The target is a tRNA (guanine-N(7)-)-methyltransferase from Bdellovibrionota, an enzyme that methylates guanine in tRNA. Its site combines a patch rich in lysine and arginine, a helix with exposed leucine and phenylalanine, and loops bearing prolines and aspartates.

Target sequence: MTDKQTSLPSVPSRLPIQHPDYRYSTSSNPYSNRLEEFSDRVFSDNSTEAHSGQWRSLIPDGKSDPRRELHVEIGCNAGHVVVEWAARNPAHAYIGIDWKFKPIFRAAEKTVKRGIQNLLFLRAHADRIKYMFGPDEIDGLYLYFPDPWPKKAQMKNRFFSEIRLRELAGLIRPGGAFHVKTDHPEYFMAMEEAMRTVLAEADCPWELIELTRDLHAGHPDPRTLTIPDVTLFERLFIKDGIKIQSIRLQKRKA

Starting minibinder, 63 residues: MEEIIESDYSWQQRRYLELFIRFASKSNPKKIEKLKKLFEKGSPDFYDDFMELLEEWLKEEFE

Predicted starting complex, target first:
């Protein structure tokens, strides 16, 4: 499907979000046009699928170190997490993905205000991730506190699934990792079930590195946790005594 | 305010709102007043603006 430009962008797509030929429709959201103010670091809609395999070359700071890692946060909201990771780790590149326009605008605005240049944003539906990235492009992928979709009719909206794990294996480099955190026990049980089904398959590309139902056991005061894997919002859960559950899968090196 | 929280927001959204109200009401009445003003404004962007308020409060609390 490599057609020339058409006038169809004003017509809503009838295809399912995961279909190879799906195209984003024009949005009436007030922030949709305002994202163009950050065109050096924000890609929206169909443009998020035009650069697979090439994202490192589009990072605003223009650095081309071959050892530079690419880390991607799914559901970055207004950059509450990924902006801090980028600020802390200027040697690496970061991408935040979120569906909502205003949060992406706010996230980009924060990077300009703080002079952060190793981060860009994709305003996109995360279910399209296999069309956004090329083979082995990602060093770290992060799914922190995803919406659990607890109603049975809406569980198909959950990002973490058997099918997704198979898709992600192609996008993450050998030795790279998929990182998951949740505070929702029922969703975590479903995640573990899906993961174990995939891990049992012949030639499974994943190795289970960490599975825990109490990630911060032995660290009761969040103010004493200085490690980079405790996010600002995660500290609120810890303060309330909520156990955080975690999975880490590594793409096999060989 | 809690009545609207239950009717208009997803599970994750309600969880963040509930935790904020519980902890900030004891320690930071200024932040609670800001939340009330956001709620009274009635913007369709309320939750996104709340998340910014939550981030601000957490930075003060933990940084």
């Amino acid at each position: 499907m490599t057609d020339k430009q058409t006038s169809l962008p004003s017509v809503p797509s009838r295809l399912p979000i995961q279909h190879p030929d799906y195209r984003y429709s024009t949005s009436s959201n007030p922030y949709s046009n305002r994202l163009e103010e950050f065109s050096d670091r924000v890609f929206s809609d169909n443009s998020t699928e035009a650069h697979s395999g090439q994202w490192r070359s589009l990072i605003p700071d223009g650095k081309s170190d071959p050892r530079r890692e690419l880390h991607v946060e799914i559901g970055c909201n207004a950059g509450h997490v990924v902006v801090e990771w980028a600020a802390r780790n200027p040697a690496h590149a970061y991408i935040g993905i979120d569906w909502k326009f205003k949060p992406i605008f706010r996230a980009a605005e924060k990077t300009v205000k703080r002079g952060i240049q190793n981060l860009l944003f994709l305003r996109a539906h995360a279910d399209r991730i296999k069309y956004m990235f090329g083979p082995d492009e990602i060093d770290g992928l992060y799914l922190y506190f995803p919406d659990p979709w607890p109603k049975k009719a809406q569980m198909k909206n959950r990002f973490f699934s058997e099918i997704r794990l198979r898709e992600l294996a192609g996008l993450i480099r050998p030795g790279g990792a998929f990182h998951v955190k949740t505070d929702h026990p029922e969703y975590f049980m479903a995640m573990e079930e899906a993961m174990r089904t995939v891990l049992a398959e012949a030639d499974c590309p994943w190795e289970l590195i960490e599975l825990t139902r109490d990630l911060h056991a032995g660290h009761p005061d969040p103010r004493t946790l200085t490690i980079p894997d405790v996010t600002l919002f995660e500290r609120l859960f810890i303060k309330d005594g909520i156990k955080i559950q975690s999975i880490r899968l590594q793409k096999r090196k060989a | 305010m809690e009545e609207i929280i239950e009717s208009d927001y997803s599970w994750q959204q309600r969880r963040y709102l509930e935790l904020f109200i519980r902890f900030a009401s004891k320690s930071n009445p200024k932040k609670i007043e800001k939340l009330k003003k956001l709620f009274e404004k009635g913007s369709p962007d309320f939750y996104d603006d709340f998340m910014e308020l939550l981030e601000e409060w957490l930075k003060e609390e933990f940084e």

All structures and binding outcomes here come from prediction, not from measurement. Each candidate is made from and compared with the baseline, the best design so far.

Q: What happens with D45→Q in a binder loop and W57→M in helix 4?

A: The pair is predicted to impair binding. Q45 cannot keep the salt bridge to target K102, and M57 loses the tryptophan's contact with target L236. Either loss could be responsible.

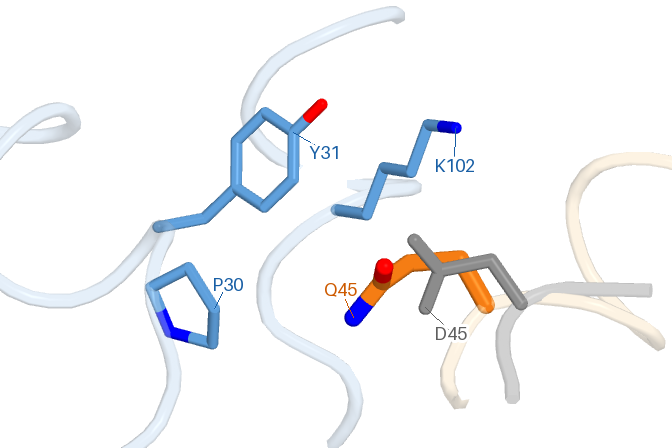
D45→Q near target P30, Y31 and K102, with the old side chain gray, the new one orange and target residues blue. These views use one predicted model apiece and draw its polar contacts as dashes; only those that persist from model to model count as bonds in the text.

Q: What about E55→K in helix 4?

A: It is predicted to be very harmful. E55 hydrogen-bonds to target H80 and pairs with target K110, whereas the candidate cannot be placed reliably. A positive charge facing K110 is the likely problem.

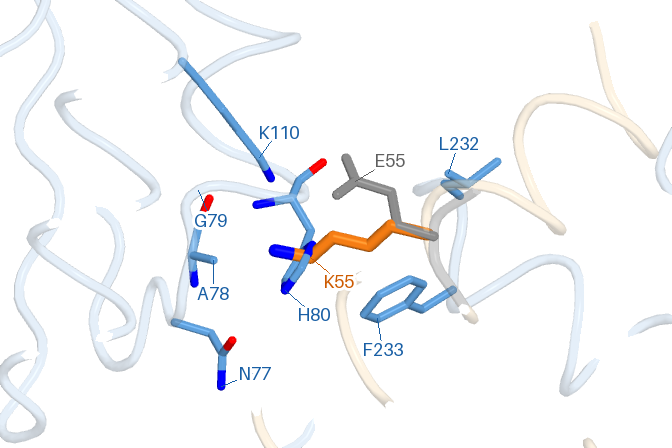
E55→K laid onto the baseline pose, near target H80, K110, L232 and F233.

Q: How do R15→Q in helix 2 and L54→Y in helix 4 fare?

A: This candidate is predicted to bind worse. Q15 trades a salt bridge with target D183 for a hydrogen bond and leaves target F237. Y54 keeps the leucine's hydrophobic partners and adds a hydrogen bond to the backbone of target L232. The lost charge pair may outweigh that gain, but neither substitution is tested alone.

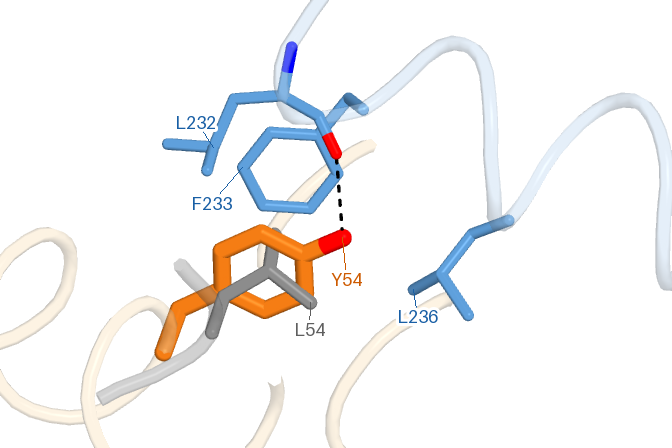
L54→Y beside target L232, F233 and L236.

Q: What does L58→A do in helix 4?

A: It is predicted to improve binding, and it joins the baseline. L58 touches target L232, F233 and L236. Alanine keeps only L232 in this model, while binder F62 now reaches L236. The smaller side chain may let the helix end settle against the target.

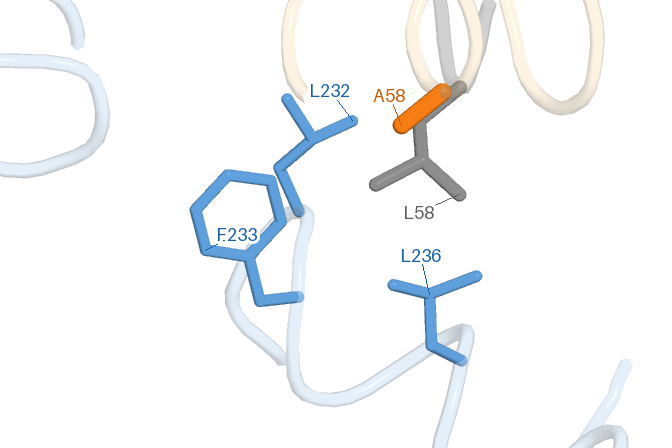
L58→A beside target L232, F233 and L236.

Q: And D45→A in the loop?

A: The calculation strongly disfavors it. Alanine gives up the salt bridge to target K102, and binder D48 also loses its bridge to target K100. The aspartate appears to anchor this region to the basic patch.

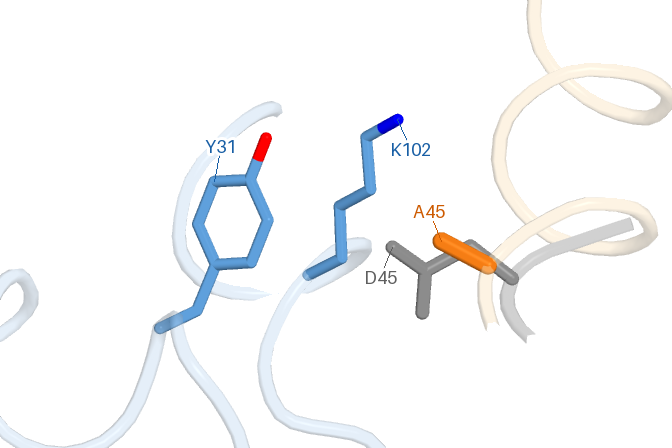
D45→A near target Y31 and K102.

Q: What if D45→A comes with D49→Y in helix 4?

A: This candidate is predicted to bind far worse. Both aspartates pair with target K102, and neither replacement finds a lasting partner. The binder shifts and loses bridges to target K100 and R106, which new contacts elsewhere apparently cannot offset.

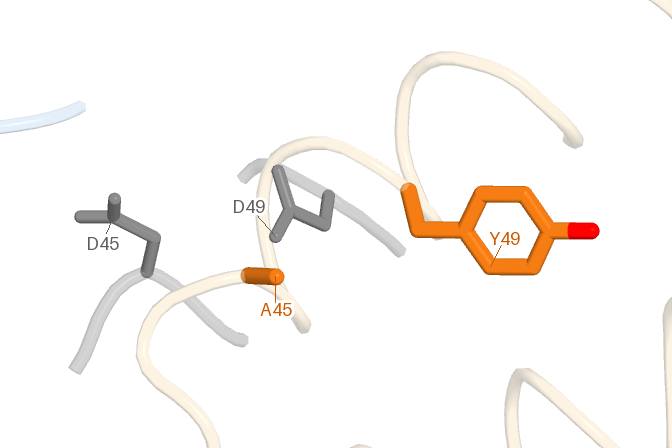
D45→A and D49→Y, with the old binder laid onto the new pose.

Q: How does W11→Y in helix 2 compare?

A: It is predicted to be harmless, with no gain, so W11 stays. Both rings rest against target P148, P150 and H184, suggesting that either aromatic suits this surface.

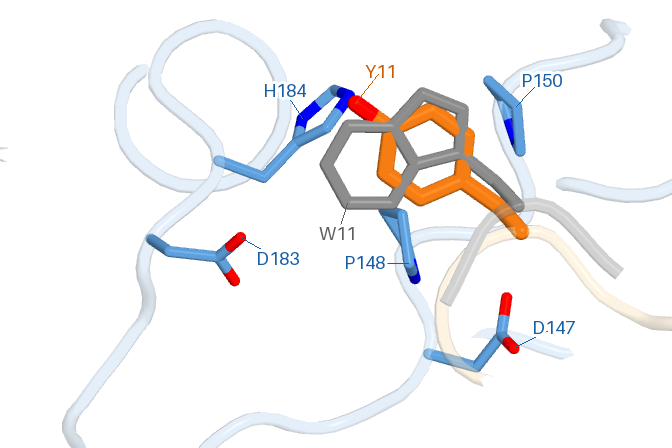
W11→Y among target P148, P150 and H184.

Q: And F23→L, further along that helix?

A: Predicted binding is about the same, and F23 stays. Phenylalanine lies against target K239 and D240, leucine against target L236 and D240. The ring seems dispensable.

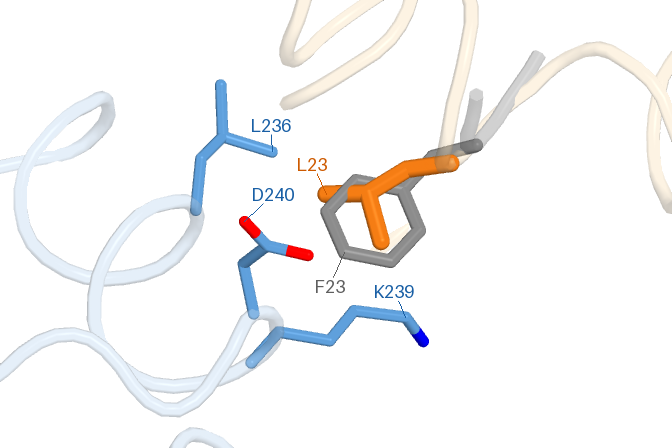
F23→L beside target L236, K239 and D240.

Q: What follows from L19→H in helix 2 with E52→S in helix 4?

A: Together they are predicted to impair binding severely. In the baseline, L19 covers target F237 and D240, and E52 pairs with target R106. The candidate has no dependable pose. A more polar residue at a hydrophobic contact and a missing charge could both contribute.

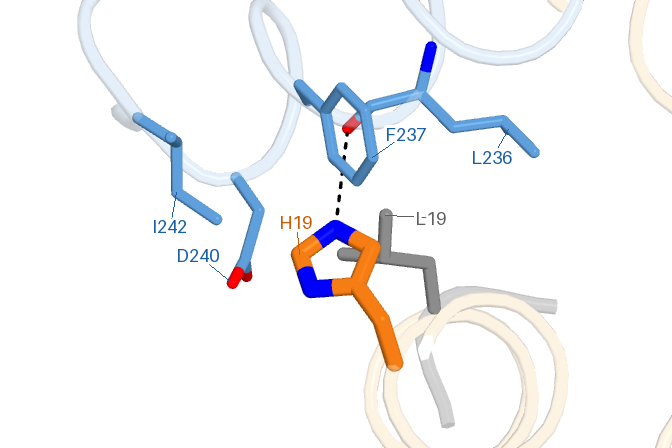
L19→H near target L236, F237, D240 and I242.

Q: What about D48→R in helix 4?

A: It is predicted to be very harmful. D48 pairs with target K100 and touches target P103. With arginine, no convincing arrangement emerges, probably because the basic patch repels it.

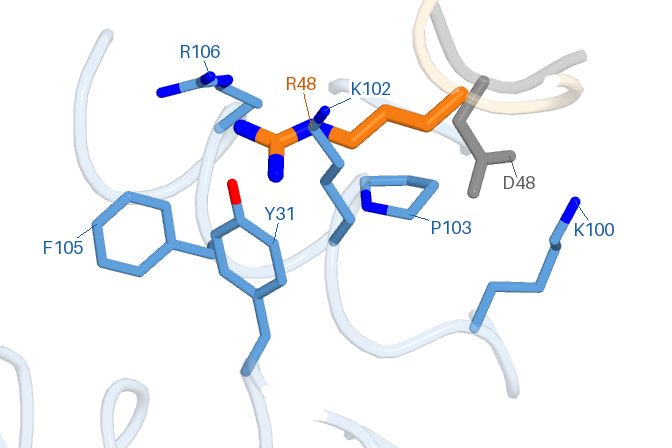
D48→R laid onto the baseline pose, near target K100, K102, P103 and R106.

Q: How does E61→R fare, near the end of helix 4?

A: It is disfavored by the calculation. E61 pairs with target K239. R61 instead pairs with target D240 and hydrogen-bonds to the backbone of target L236, but the binder sits differently. The new bonds may come at the expense of the overall fit.

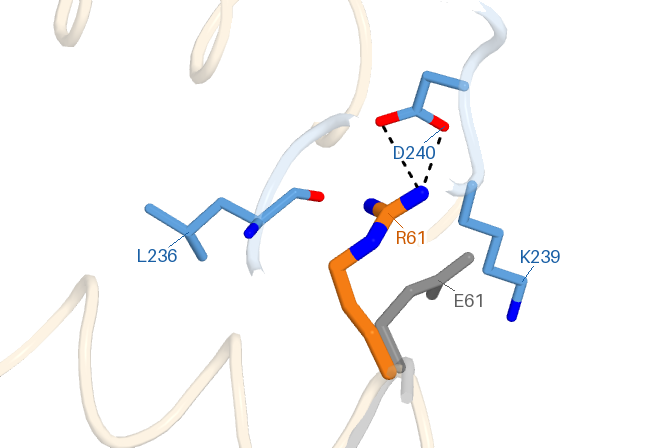
E61→R near target L236, K239 and D240, with the old binder laid onto the new pose.

Q: What does R22→K do in helix 2?

A: It is predicted to be helpful and is carried forward. Both residues form a salt bridge with target D240, so that contact does not explain the gain. Binder R15 adds a hydrogen bond to the backbone of target D183, perhaps reflecting a better seated helix.

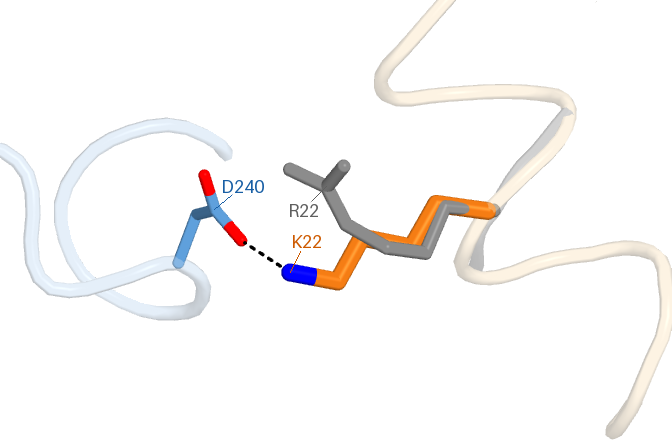
R22→K beside target D240.

Q: And Y9→K, in the loop before helix 2?

A: It is predicted to be neutral, and the baseline stands. Neither residue holds a contact with the target. Binder W11 and R15 lose some contacts, including that new hydrogen bond, at no evident cost.

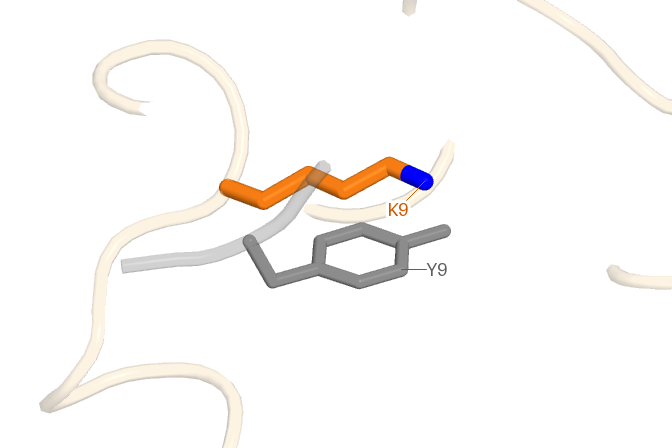
Y9→K, with no target residue near enough to draw.

Q: What if Y9→K comes with W57→F in helix 4?

A: This candidate is predicted to bind better, and both substitutions enter the baseline. Since Y9→K alone is neutral, W57→F probably supplies the gain, alone or in concert with it. F57 only grazes target L236, where tryptophan rests against it. Meanwhile binder M51 and E55 gain contacts with target H80, and binder E52 switches from target R106 to K110. Less bulk may allow helix 4 to adjust.

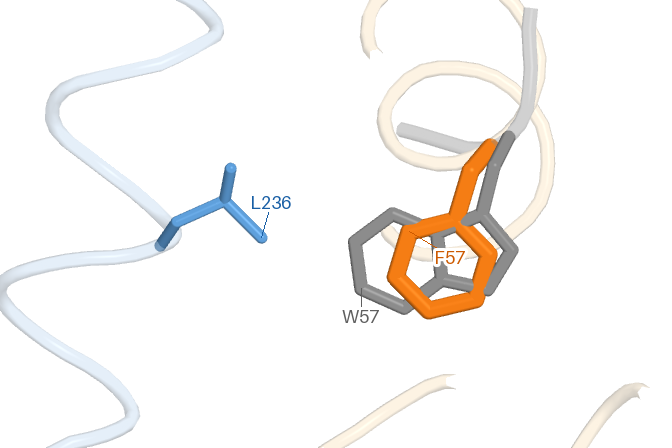
W57→F beside target L236.

Q: How do the loop substitutions S10→D and D45→Q fare?

A: The calculation strongly disfavors them. D10 loses the serine's hydrogen bond to target D147, which may repel it. Q45 leaves target K102 for P30, and the binder shifts. This fits the other results at position 45, though the two effects cannot be separated.

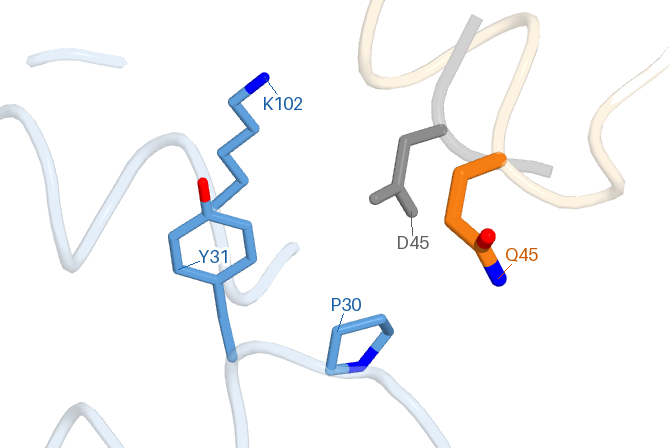
D45→Q near target P30, Y31 and K102.

Q: What about F62→Q, at the end of helix 4?

A: It is predicted to impair binding greatly. F62 lies across target R235, L236 and K239, whereas glutamine touches target T226 in a shifted pose. A polar amide probably cannot replace a ring against leucine and the carbon stems of basic residues.

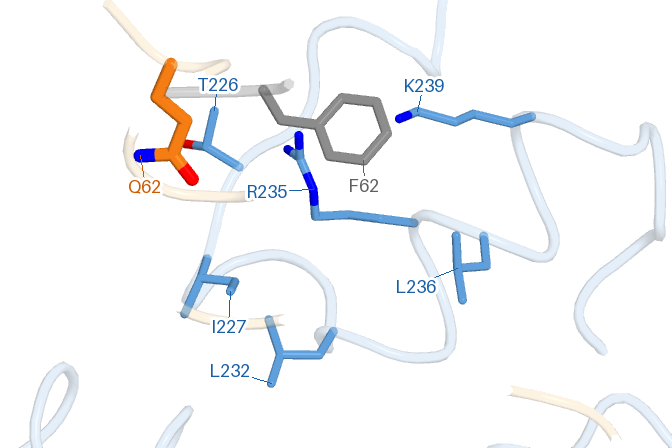
F62→Q among target T226, R235, L236 and K239.

Q: And F23→Q in helix 2?

A: It is predicted to be harmless, and the baseline is unchanged. F23 touches target L236, K239 and D240. Glutamine keeps K239 and hydrogen-bonds to the L236 backbone, which may compensate for the lost ring.

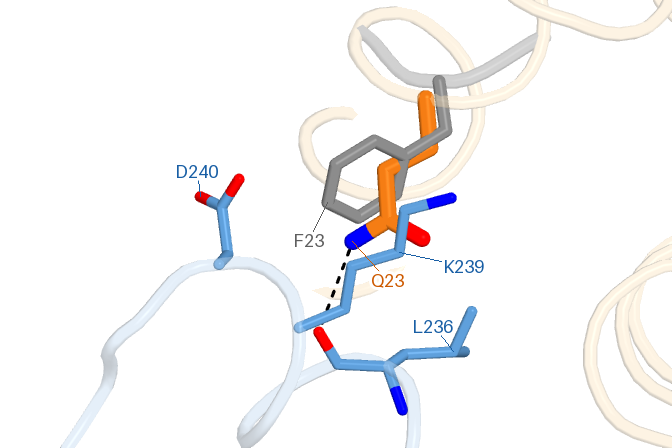
F23→Q beside target L236, K239 and D240.

The best design overall carries Y9→K, R22→K, W57→F and L58→A, and is predicted to bind far better than the start, with a confidently modelled interface.

Final sequence: MEEIIESDKSWQQRRYLELFIKFASKSNPKKIEKLKKLFEKGSPDFYDDFMELLEEFAKEEFE

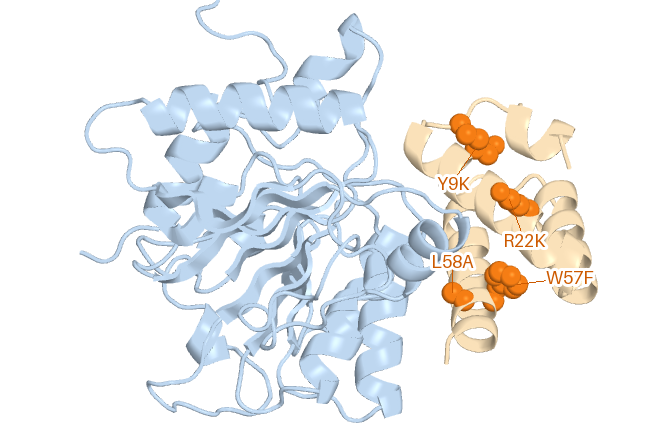
The final complex, with the target pale blue, the binder pale orange and side chains that differ from the start as orange spheres.

The predictions favor a binder that meets the target's basic patch with acids. Single substitutions support D45, D48 and E55, facing target K102, K100 and K110 respectively. Binder D49 and E52 join this network, though they are changed only alongside other residues. Elsewhere, the favored charges are E61 opposite target K239 and K22 opposite target D240, while the models also pair R15 with target D183.

Against the target's hydrophobic helix, the predictions favor keeping the ring of F62 and using smaller side chains at binder positions 57 and 58, phenylalanine and alanine respectively. Binder Y16, L19, M51 and L54 cover target F233 and F237. Position 11 accepts either tryptophan or tyrosine, and position 23 tolerates leucine or glutamine. The changes to avoid are neutralizing or reversing the acids that face the basic patch, reversing the charge at position 61, and exchanging F62 for a polar side chain.